Mutating a nanobody against a dioxygenase ferredoxin subunit

The surface covered by this nanobody combined strands, bearing hydrophobic and acidic side chains, with tyrosine-rich loops. It belonged to the ferredoxin subunit of a bifunctional 3-phenylpropionate/cinnamic acid dioxygenase from a Gammaproteobacteria bacterium. Every structure and every effect on binding described here was computed, and none was measured.

Target sequence: MNLKFHPVADKSELSNNDQLHVSLDEEEILICRENEDYYAISYYCSHATLALEGGYIYNSKIICPYHGAEFCLKTGQALTAPANEEIKKYPLSIEGTTISIGVEQV

Starting nanobody sequence: EVQLVESGGGLVQPGGSLRLSCAASGRTDNIFLMGWYRQAPGKGRELVAGINARIGATGYADSVKGRFTISRDNAKNTLYLQMNSLRPEDTAVYYCAFSRLVRRPGYSRSERYWGQGTLVTVSS

The two are predicted to dock like this:
Amino acid sequence: MNLKFHPVADKSELSNNDQLHVSLDEEEILICRENEDYYAISYYCSHATLALEGGYIYNSKIICPYHGAEFCLKTGQALTAPANEEIKKYPLSIEGTTISIGVEQV
Amino acid sequence: EVQLVESGGGLVQPGGSLRLSCAASGRTDNIFLMGWYRQAPGKGRELVAGINARIGATGYADSVKGRFTISRDNAKNTLYLQMNSLRPEDTAVYYCAFSRLVRRPGYSRSERYWGQGTLVTVSS
Repeated sequence: MNLKFHPVADKSELSNNDQLHVSLDEEEILICRENEDYYAISYYCSHATLALEGGYIYNSKIICPYHGAEFCLKTGQALTAPANEEIKKYPLSIEGTTISIGVEQV
Repeated sequence: EVQLVESGGGLVQPGGSLRLSCAASGRTDNIFLMGWYRQAPGKGRELVAGINARIGATGYADSVKGRFTISRDNAKNTLYLQMNSLRPEDTAVYYCAFSRLVRRPGYSRSERYWGQGTLVTVSS
């Protein structure tokens, strides 16, 4: 089992509805805040190599700014067309004010 | 430390065309995303069009698809937005934005840079 957590941000760096892109080795990750909930998902929409960054966040969903596809922030599930594949989620932990992202190691 | 300057805005009649330019200077290494955004009075800023700088893939908001074209000139670090078939609803301040990866210990983080905007008014 080779999941390793990397500290990447402090909670103070994200205001409500903020999004932060981090790149860890081969993973492009978008950190999203909604109220006091924090999520880590794929930076890219599942059907295109276009960023989800800047997509509207609403009721624990993120809306692709290009296609209007909706994804559940809690599960990564595609909720509306044109999306039909889920987006990758990453384990996220908060210790004190430090946000860390879990990435699988070899 | 990236500076962006938009130009090309103005007053145009419905059905007309404008071409916006965004000149980038300063630290332009490691740009991975470039885009145009707009903000109409009393509205939030919304994405108009974007380019994935690594692979050149482009995307458009549904409201402008088929009418607007985003393009770039890598040699000049310039981003363009060709806007055709303009409508009164396209009236807004248009901003270009570049995202650059900045190295941190063990990861990289993006930083986004904005221009000051250029006003586009579509009215008879």

Residues were numbered sequentially along each chain, without an antibody numbering scheme. The binder's third binding loop, CDR3, lay along the target's His21 to Leu24 and reached Val8, Glu13 and Glu53. CDR1 met the target's His21 and Tyr43, CDR2 met its Glu28 and Thr49, and the framework's Leu47 rested on its Pro65 and Tyr66. All mutations were in the binder, and each variant was compared with its parent, the best design up to that point.

The first variant combined Phe32→Ile in CDR1 with Tyr107→Ile and Ser110→Tyr in CDR3. Phe32 had packed on the target's His21 and Tyr43. Tyr107 had hydrogen-bonded to the target's Val8 backbone and lain against Val8, Val22 and Leu24, while Ser110 had paired backbones with its His21. The variant was predicted to rank far below the parent as a binder. It could not be placed reliably on the target, and the three changes could not be judged separately.

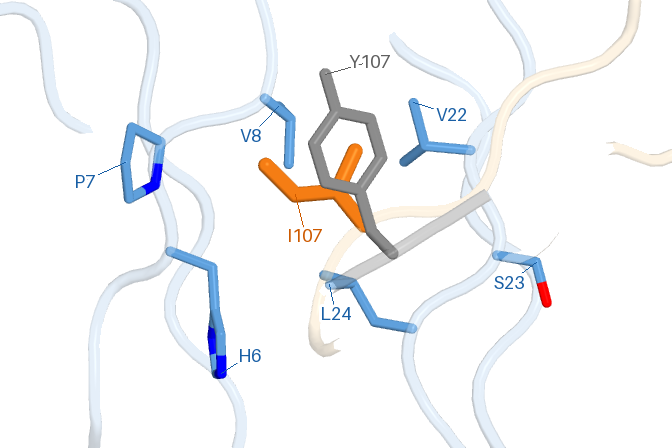
Tyr107→Ile laid onto the parent's pose near the target's Val8, Val22 and Leu24, with the old side chain gray, the new one orange and target residues blue. Each close-up shows one of several predicted models, with close polar atoms joined by dashes; the description keeps to bonds found in a majority of the models.

Tyr107→Ile was next joined by Arg54→Leu in CDR2 and Ser108→Thr in CDR3. Arg54 had formed a salt bridge with the target's Glu28, and Ser108 a backbone hydrogen bond with its Ser23. The modelled interface became much weaker, with no dependable pose. Isoleucine lacks tyrosine's reach and hydroxyl group, which may have contributed.

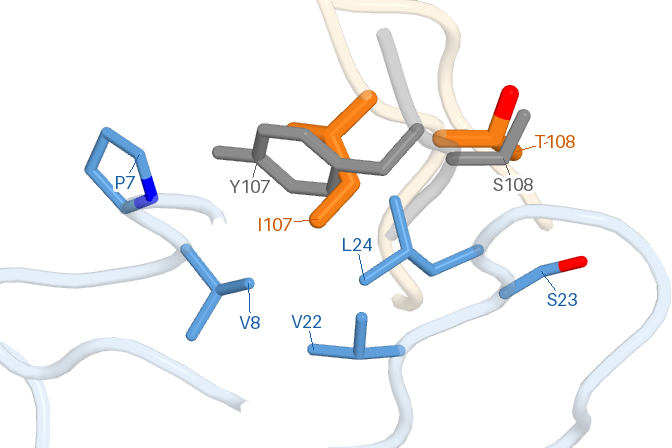
Tyr107→Ile and Ser108→Thr near the target's Val8, Val22, Ser23 and Leu24.

Phe32→His alone changed the ring lying against the target's His21 and Tyr43. Judged against the parent, the predicted hold was neither firmer nor looser, and the parent was retained. Histidine packed on the same two residues, suggesting that either flat ring served in this setting.

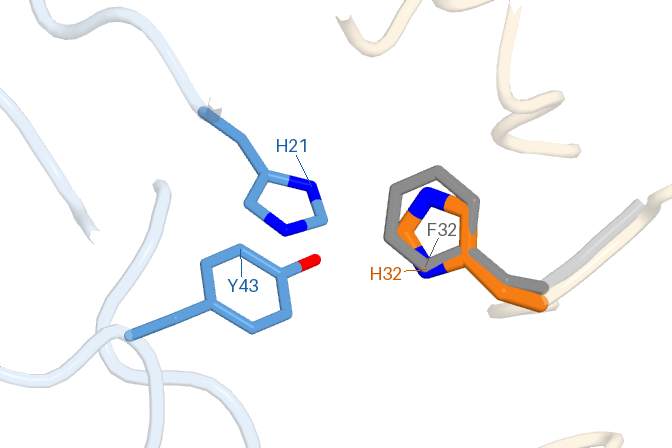
Phe32→His beside the target's His21 and Tyr43.

Ser110→Leu replaced the small residue that both packed on the target's His21 and paired with its backbone. This mutation strongly disfavored binding in the prediction, and no convincing pose emerged. Leucine can make the same backbone bond, so the likely cause was the side chain, with too much bulk or no hydroxyl where the two chains ran close together.

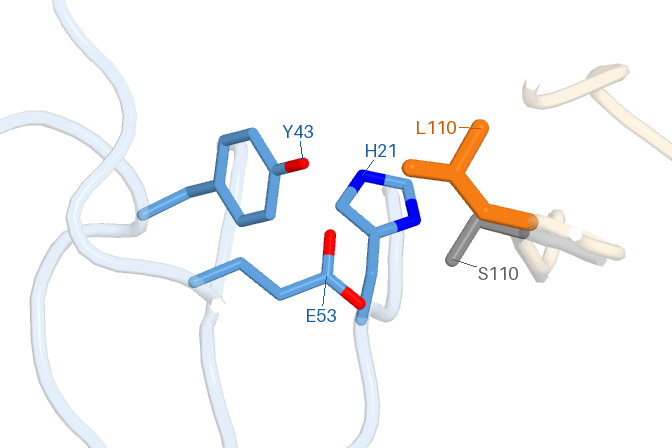
Ser110→Leu near the target's His21, Tyr43 and Glu53.

Gly50→Leu, Leu101→Phe and Ser110→Tyr enlarged three residues at once. Gly50 in CDR2 had grazed the target's Tyr66, Leu101 in CDR3 had packed on its Ser23, and Ser110 had paired with its His21. Predicted recognition of the target deteriorated sharply, and the binder's position became uncertain. Crowding at position 110 might have sufficed, which left the other two mutations hard to judge.

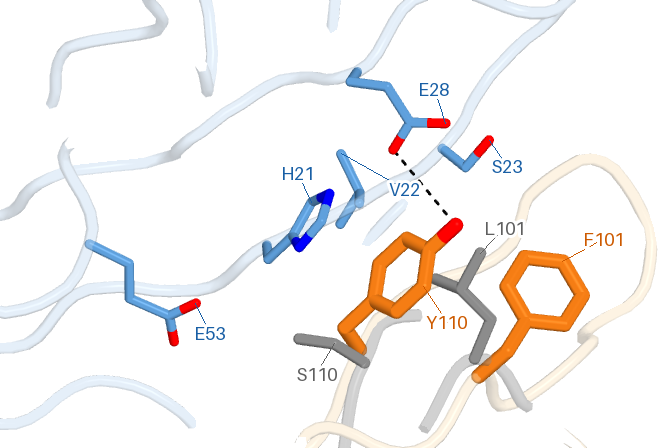
Ser110→Tyr and Leu101→Phe near the target's His21, Val22, Ser23 and Glu28.

Asn52→Asp put a negative charge on a CDR2 residue that had hydrogen-bonded to the backbone of the target's Thr49. With this mutation, the binder was predicted to rank above the parent, and it became the new parent. Asp52 bonded to the target's Tyr44 instead, and the binder's Phe32 gained packing on the target's Glu28. A carboxylate is a good acceptor for a tyrosine hydroxyl, which probably explained the gain.

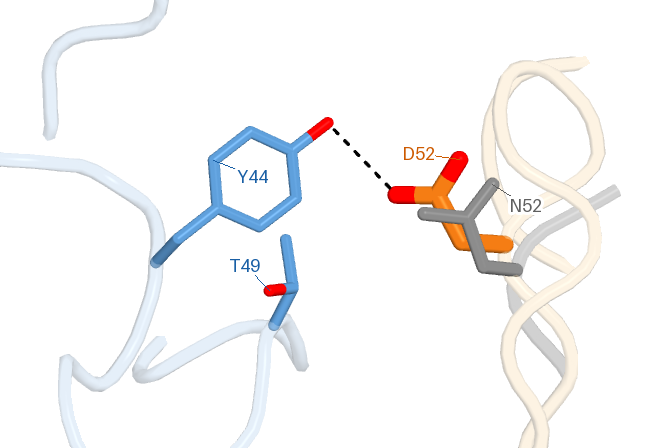
Asn52→Asp with the target's Tyr44 and Thr49.

Ile55→Leu and Gly59→Phe in CDR2 came with Ser110→Pro. Ile55 had brushed the target's Thr49, and Gly59 its Leu50 and Tyr66. Ser110 now made a second hydrogen bond to the target's His21, besides the backbone pairing. The computed interface grew far weaker and had no reliable arrangement. Proline offers neither a backbone NH nor a hydroxyl, a plausible cause, though the CDR2 changes may have added to the loss.

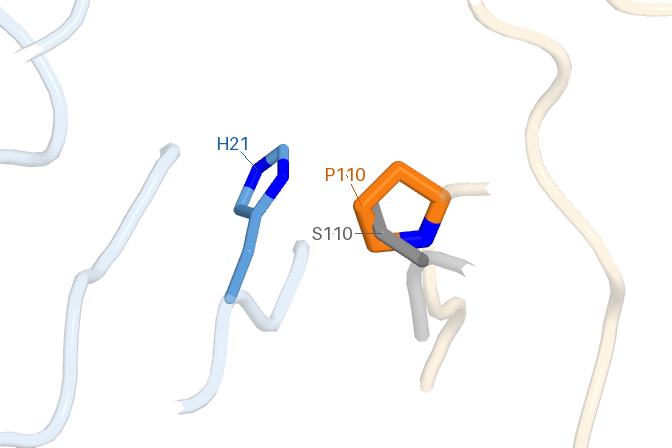
Ser110→Pro beside the target's His21.

Phe32→His was then made on the Asp52 parent, where Phe32 packed on the target's His21, Glu28 and Tyr43. This time the predicted hold was looser. His32 packed on the target's His21 and hydrogen-bonded to it, but no longer rested on Glu28 or Tyr43, and the binder's Ser110 lost its second bond to His21. The new bond apparently did not repay those losses, so the same mutation fared differently on a different parent.

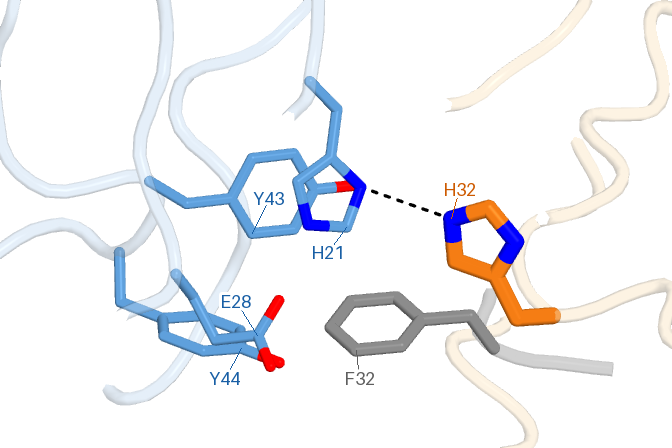
Phe32→His among the target's His21, Glu28, Tyr43 and Tyr44.

Arg54→Phe, Ile55→Phe and Arg109→Ser formed the next variant. Arg54 had been salt-bridged to the target's Glu28, and Ile55 had lightly touched its Thr49. Arg109 in CDR3 had been salt-bridged to the target's Glu13 and had packed on Leu20. Together the mutations were predicted to disfavor binding heavily. Phe55 packed on the target's Tyr44, but Phe54 only skimmed that residue, and Ser109 made glancing contact with the target's Glu13, His21 and Val22. Losing both salt bridges probably outweighed the new packing.

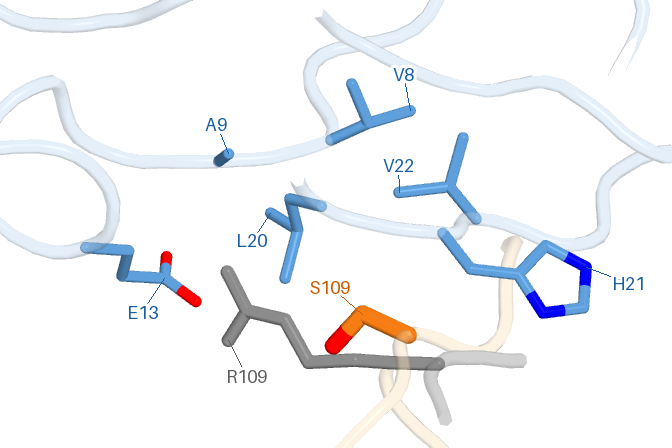
Arg109→Ser near the target's Glu13, Leu20, His21 and Val22.

Another variant combined Phe32→His and Leu33→His in CDR1 with Arg104→Tyr in CDR3. Phe32 had lain against the target's His21, Glu28 and Tyr43, Leu33 had just reached its Tyr43 and Ala51, and Arg104 had no lasting contact. Predicted recognition improved, and all three mutations were carried forward. His33 hydrogen-bonded to the target's Tyr66, while His32 bonded to its His21 and packed on His21 and Tyr43. Tyr104 made no steady contact, and the binder's Arg109 gained a bond to the target's Val8 backbone. Since His32 alone had been unfavorable on this parent, the His33 bond was an attractive explanation, but it was not isolated.

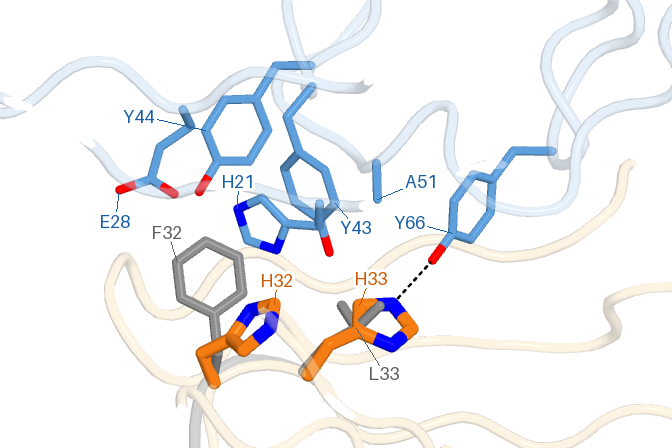
Phe32→His and Leu33→His near the target's His21, Tyr43, Ala51 and Tyr66.

His33→Tyr, Gly59→Met and Ser110→His followed. His33 had bonded to the target's Tyr66, Gly59 had grazed its Leu50 and Tyr66, and Ser110 had bonded twice to its His21. The binder's predicted rank fell far below the parent's. The pose shifted, with Met59 packing on the target's Tyr66 and Arg112 on its Glu53. His110 kept the backbone pairing but not the second bond, Tyr33 had no steady partner, His32 lost its packing, and Asp52 let go of the target's Tyr44. The larger side chains seemed to have pushed the binder off several contacts.

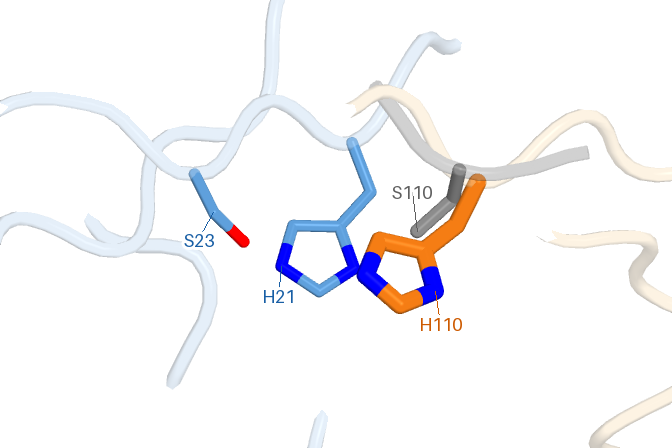
Ser110→His beside the target's His21 and Ser23.

Ala57→Ser added a hydroxyl to a CDR2 residue in faint contact with the target's Thr49 and Leu50. The modelled interface became neither stronger nor weaker, so the parent stayed. Ser57 hydrogen-bonded to the target's Thr49 backbone, but His32 lost its packing on the target's Tyr43, and Tyr107 its bond to the target's Val8. Gain and losses may have cancelled.

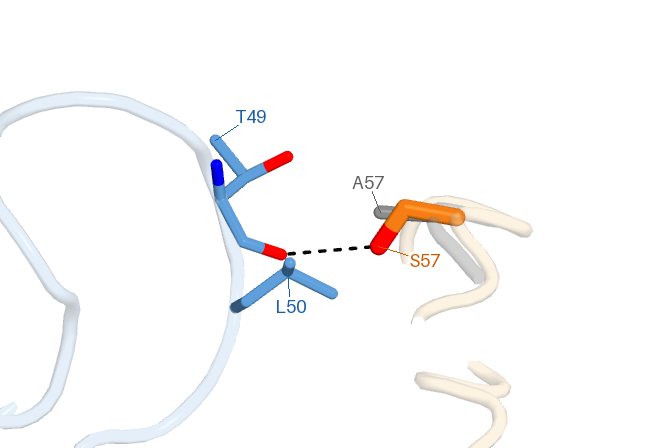
Ala57→Ser beside the target's Thr49 and Leu50.

Ala57→Ser was also tried with Ala53→Leu and Ile55→Leu, all in CDR2. Ala53 had no steady partner, Ile55 had packed on the target's Thr49, and Ala57 had brushed its Thr49 and Leu50. The predicted hold was firmer, and this variant became the parent. Leu55 packed on the target's Tyr44, while Ser57 packed on its Thr49 and bonded to that residue's backbone. The binder's Leu53 found no lasting contact, and His32 lost its packing. Ser57 alone had been neutral, so the gain presumably needed one or both leucines, perhaps by letting the loop cover Tyr44 and Thr49 together.

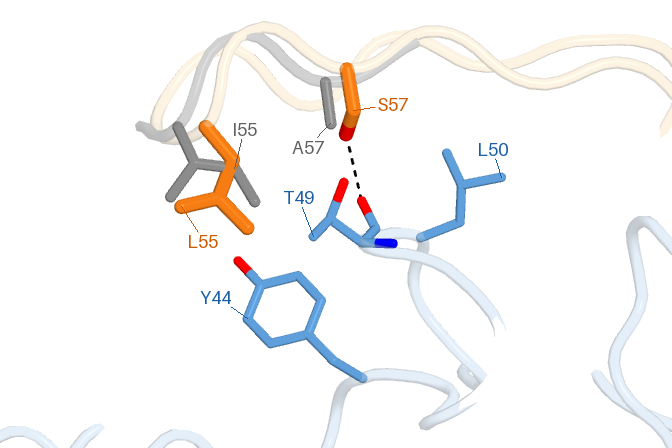
Ile55→Leu and Ala57→Ser against the target's Tyr44, Thr49 and Leu50.

Thr58→Asn in CDR2 accompanied Tyr107→Arg and Ser108→Pro. Thr58 had only just met the target's Leu50, Tyr107 had covered its Val8, Val22 and Leu24, and Ser108 had paired with its Ser23. The combination strongly disfavored computed binding and left the pose unresolved. A charge on a hydrophobic patch and a proline in a paired backbone were both plausible causes.

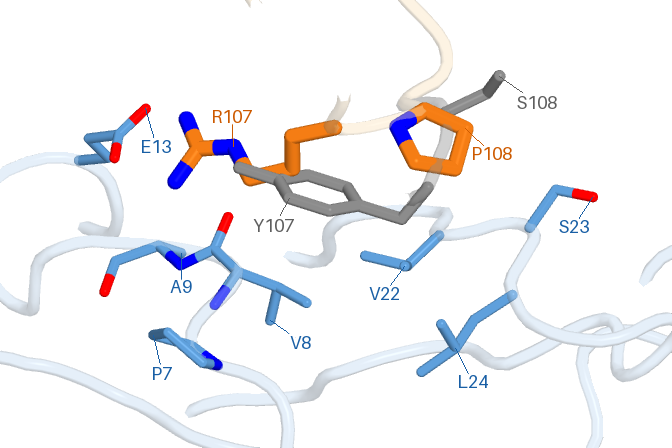
Tyr107→Arg and Ser108→Pro laid onto the parent's pose near the target's Val8, Val22, Ser23 and Leu24.

Arg54→Gly removed the side chain that formed the salt bridge with the target's Glu28. Predicted recognition continued essentially unaltered, and the parent kept Arg54. Gly54 merely grazed the target's Tyr44, but His32 regained packing on the target's His21 and Tyr43, and the binder's Asp62 packed on the target's His67. The bridge thus appeared dispensable or compensated here, which cast doubt on its part in the earlier losses.

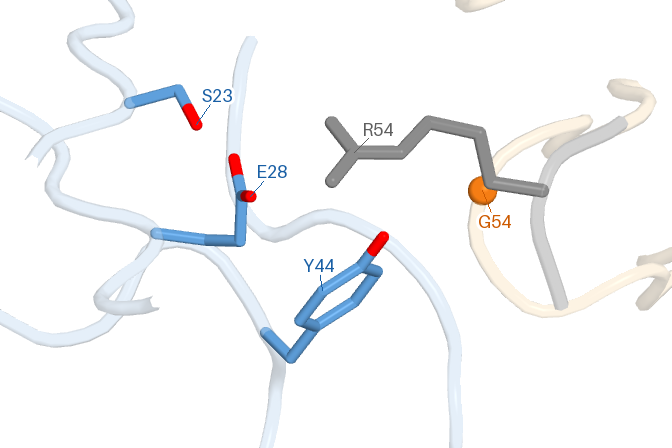
Arg54→Gly near the target's Ser23, Glu28 and Tyr44.

Tyr107→Asn, Ser110→Leu and Arg112→Tyr all fell in CDR3. Tyr107 had sat on the target's Val8, Val22 and Leu24, Ser110 had bonded to its His21, and Arg112 had formed a salt bridge with its Glu53. This binder was expected to rank far below the parent and had no trustworthy pose. Leu110 alone had been very damaging on the starting design, so little could be inferred about the other two.

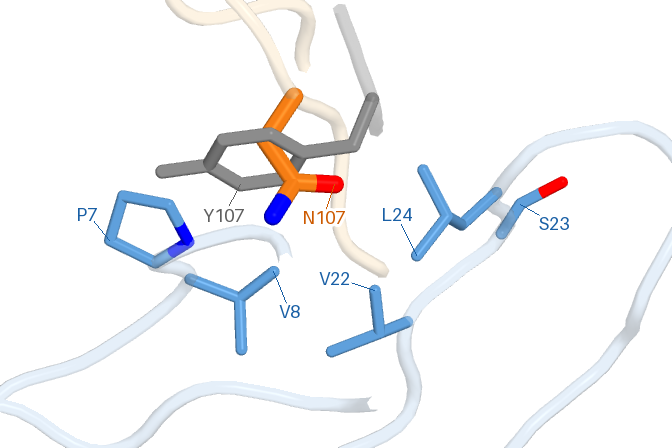
Tyr107→Asn laid onto the parent's pose near the target's Val8, Val22 and Leu24.

Asp52→Asn, Ser108→Gly and Ser110→Val changed residues that had hydrogen-bonded to the target's Tyr44, Ser23 and His21, respectively. The predicted interface became much weaker, and the binder could not be positioned with confidence. Besides reversing an earlier gain, the mutations probably unsettled the backbone pairing, through glycine's flexibility or valine's branched, nonpolar side chain.

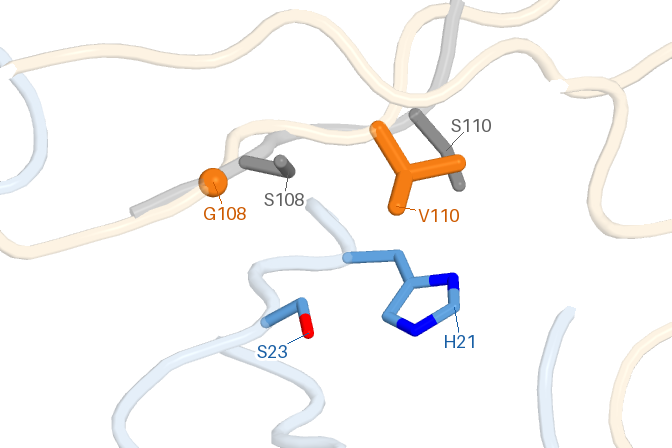
Ser110→Val and Ser108→Gly beside the target's His21 and Ser23.

Gly50→Ile came with Tyr107→Leu and Arg109→Met. Gly50 had skimmed the target's Tyr66. Tyr107 and Arg109 had both bonded to the target's Val8 backbone and packed on nearby hydrophobic residues, with Arg109 also bridging to its Glu13. The computed hold was far looser, with no settled pose. Leucine and methionine could supply packing but not those polar bonds, and Ile50 may have lacked room.

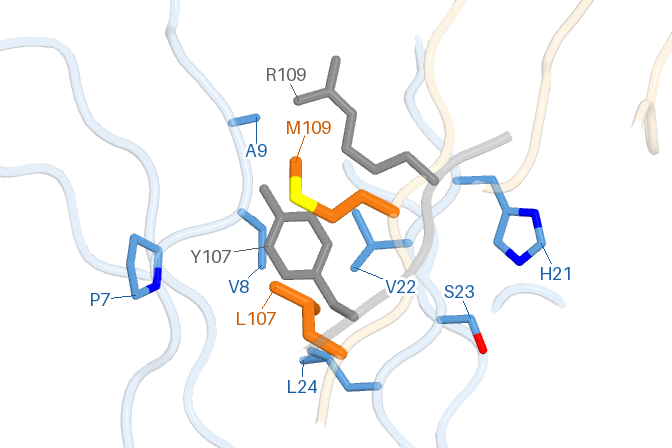
Arg109→Met and Tyr107→Leu near the target's Val8, Val22 and Leu24.

Ser57→Asn was combined with Tyr107→Gln and Arg109→Gly. Ser57 had bonded to the target's Thr49, while Tyr107 and Arg109 had together engaged its Val8, Glu13, Leu20, Val22 and Leu24. These mutations greatly disfavored binding in the model, and no credible pose remained. Glutamine and glycine probably left much of that patch uncovered, though the effect of Asn57 could not be separated.

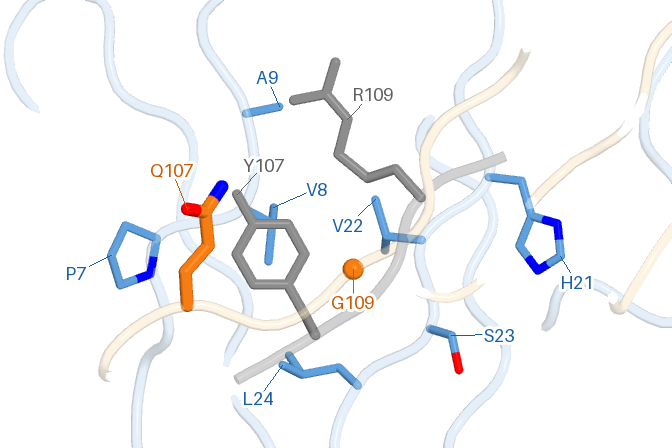
Arg109→Gly and Tyr107→Gln near the target's Val8, Val22 and Leu24.

The best design overall carried Phe32→His, Leu33→His, Asn52→Asp, Ala53→Leu, Ile55→Leu, Ala57→Ser and Arg104→Tyr. It was predicted to bind far better than the starting nanobody, with a confidently modelled interface.

Final nanobody sequence: EVQLVESGGGLVQPGGSLRLSCAASGRTDNIHHMGWYRQAPGKGRELVAGIDLRLGSTGYADSVKGRFTISRDNAKNTLYLQMNSLRPEDTAVYYCAFSRLVRYPGYSRSERYWGQGTLVTVSS

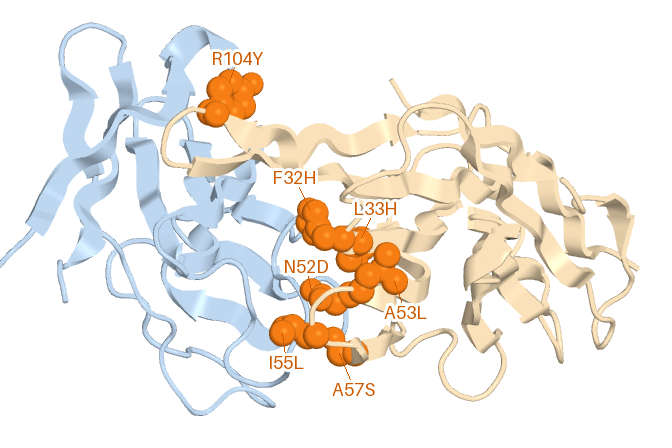
The whole final complex, with the target pale blue, the binder pale orange and side chains that differ from the start as orange spheres.

For this target, the predictions favored preserving the binder's residues 107 to 110. Tyr107 supplied a ring for the target's Val8, Val22 and Leu24 and a bond to the Val8 backbone, Arg109 a long positive side chain for its Leu20 and Glu13, and Ser108 and Ser110 small residues pairing with its Ser23 and His21. Every variant that altered this stretch fared far worse, although only Ser110→Leu was tested alone. The binder's Leu47 on the target's Pro65 and Tyr66, and its Arg112 opposite the target's Glu53, also remained, with their individual worth untested.

The predicted gains came around the target's loops. They favored an acidic residue at binder position 52 for the target's Tyr44 and, within combinations, histidine at 33 for its Tyr66, leucine at 55 for its Tyr44 and serine at 57 for its Thr49 backbone. Position 54 tolerated glycine, and the preference at 32 depended on the surrounding sequence. The predictions argued most clearly against larger side chains at 110, and more tentatively against proline in the paired stretch or giving up the ring at 107 and the charge at 109.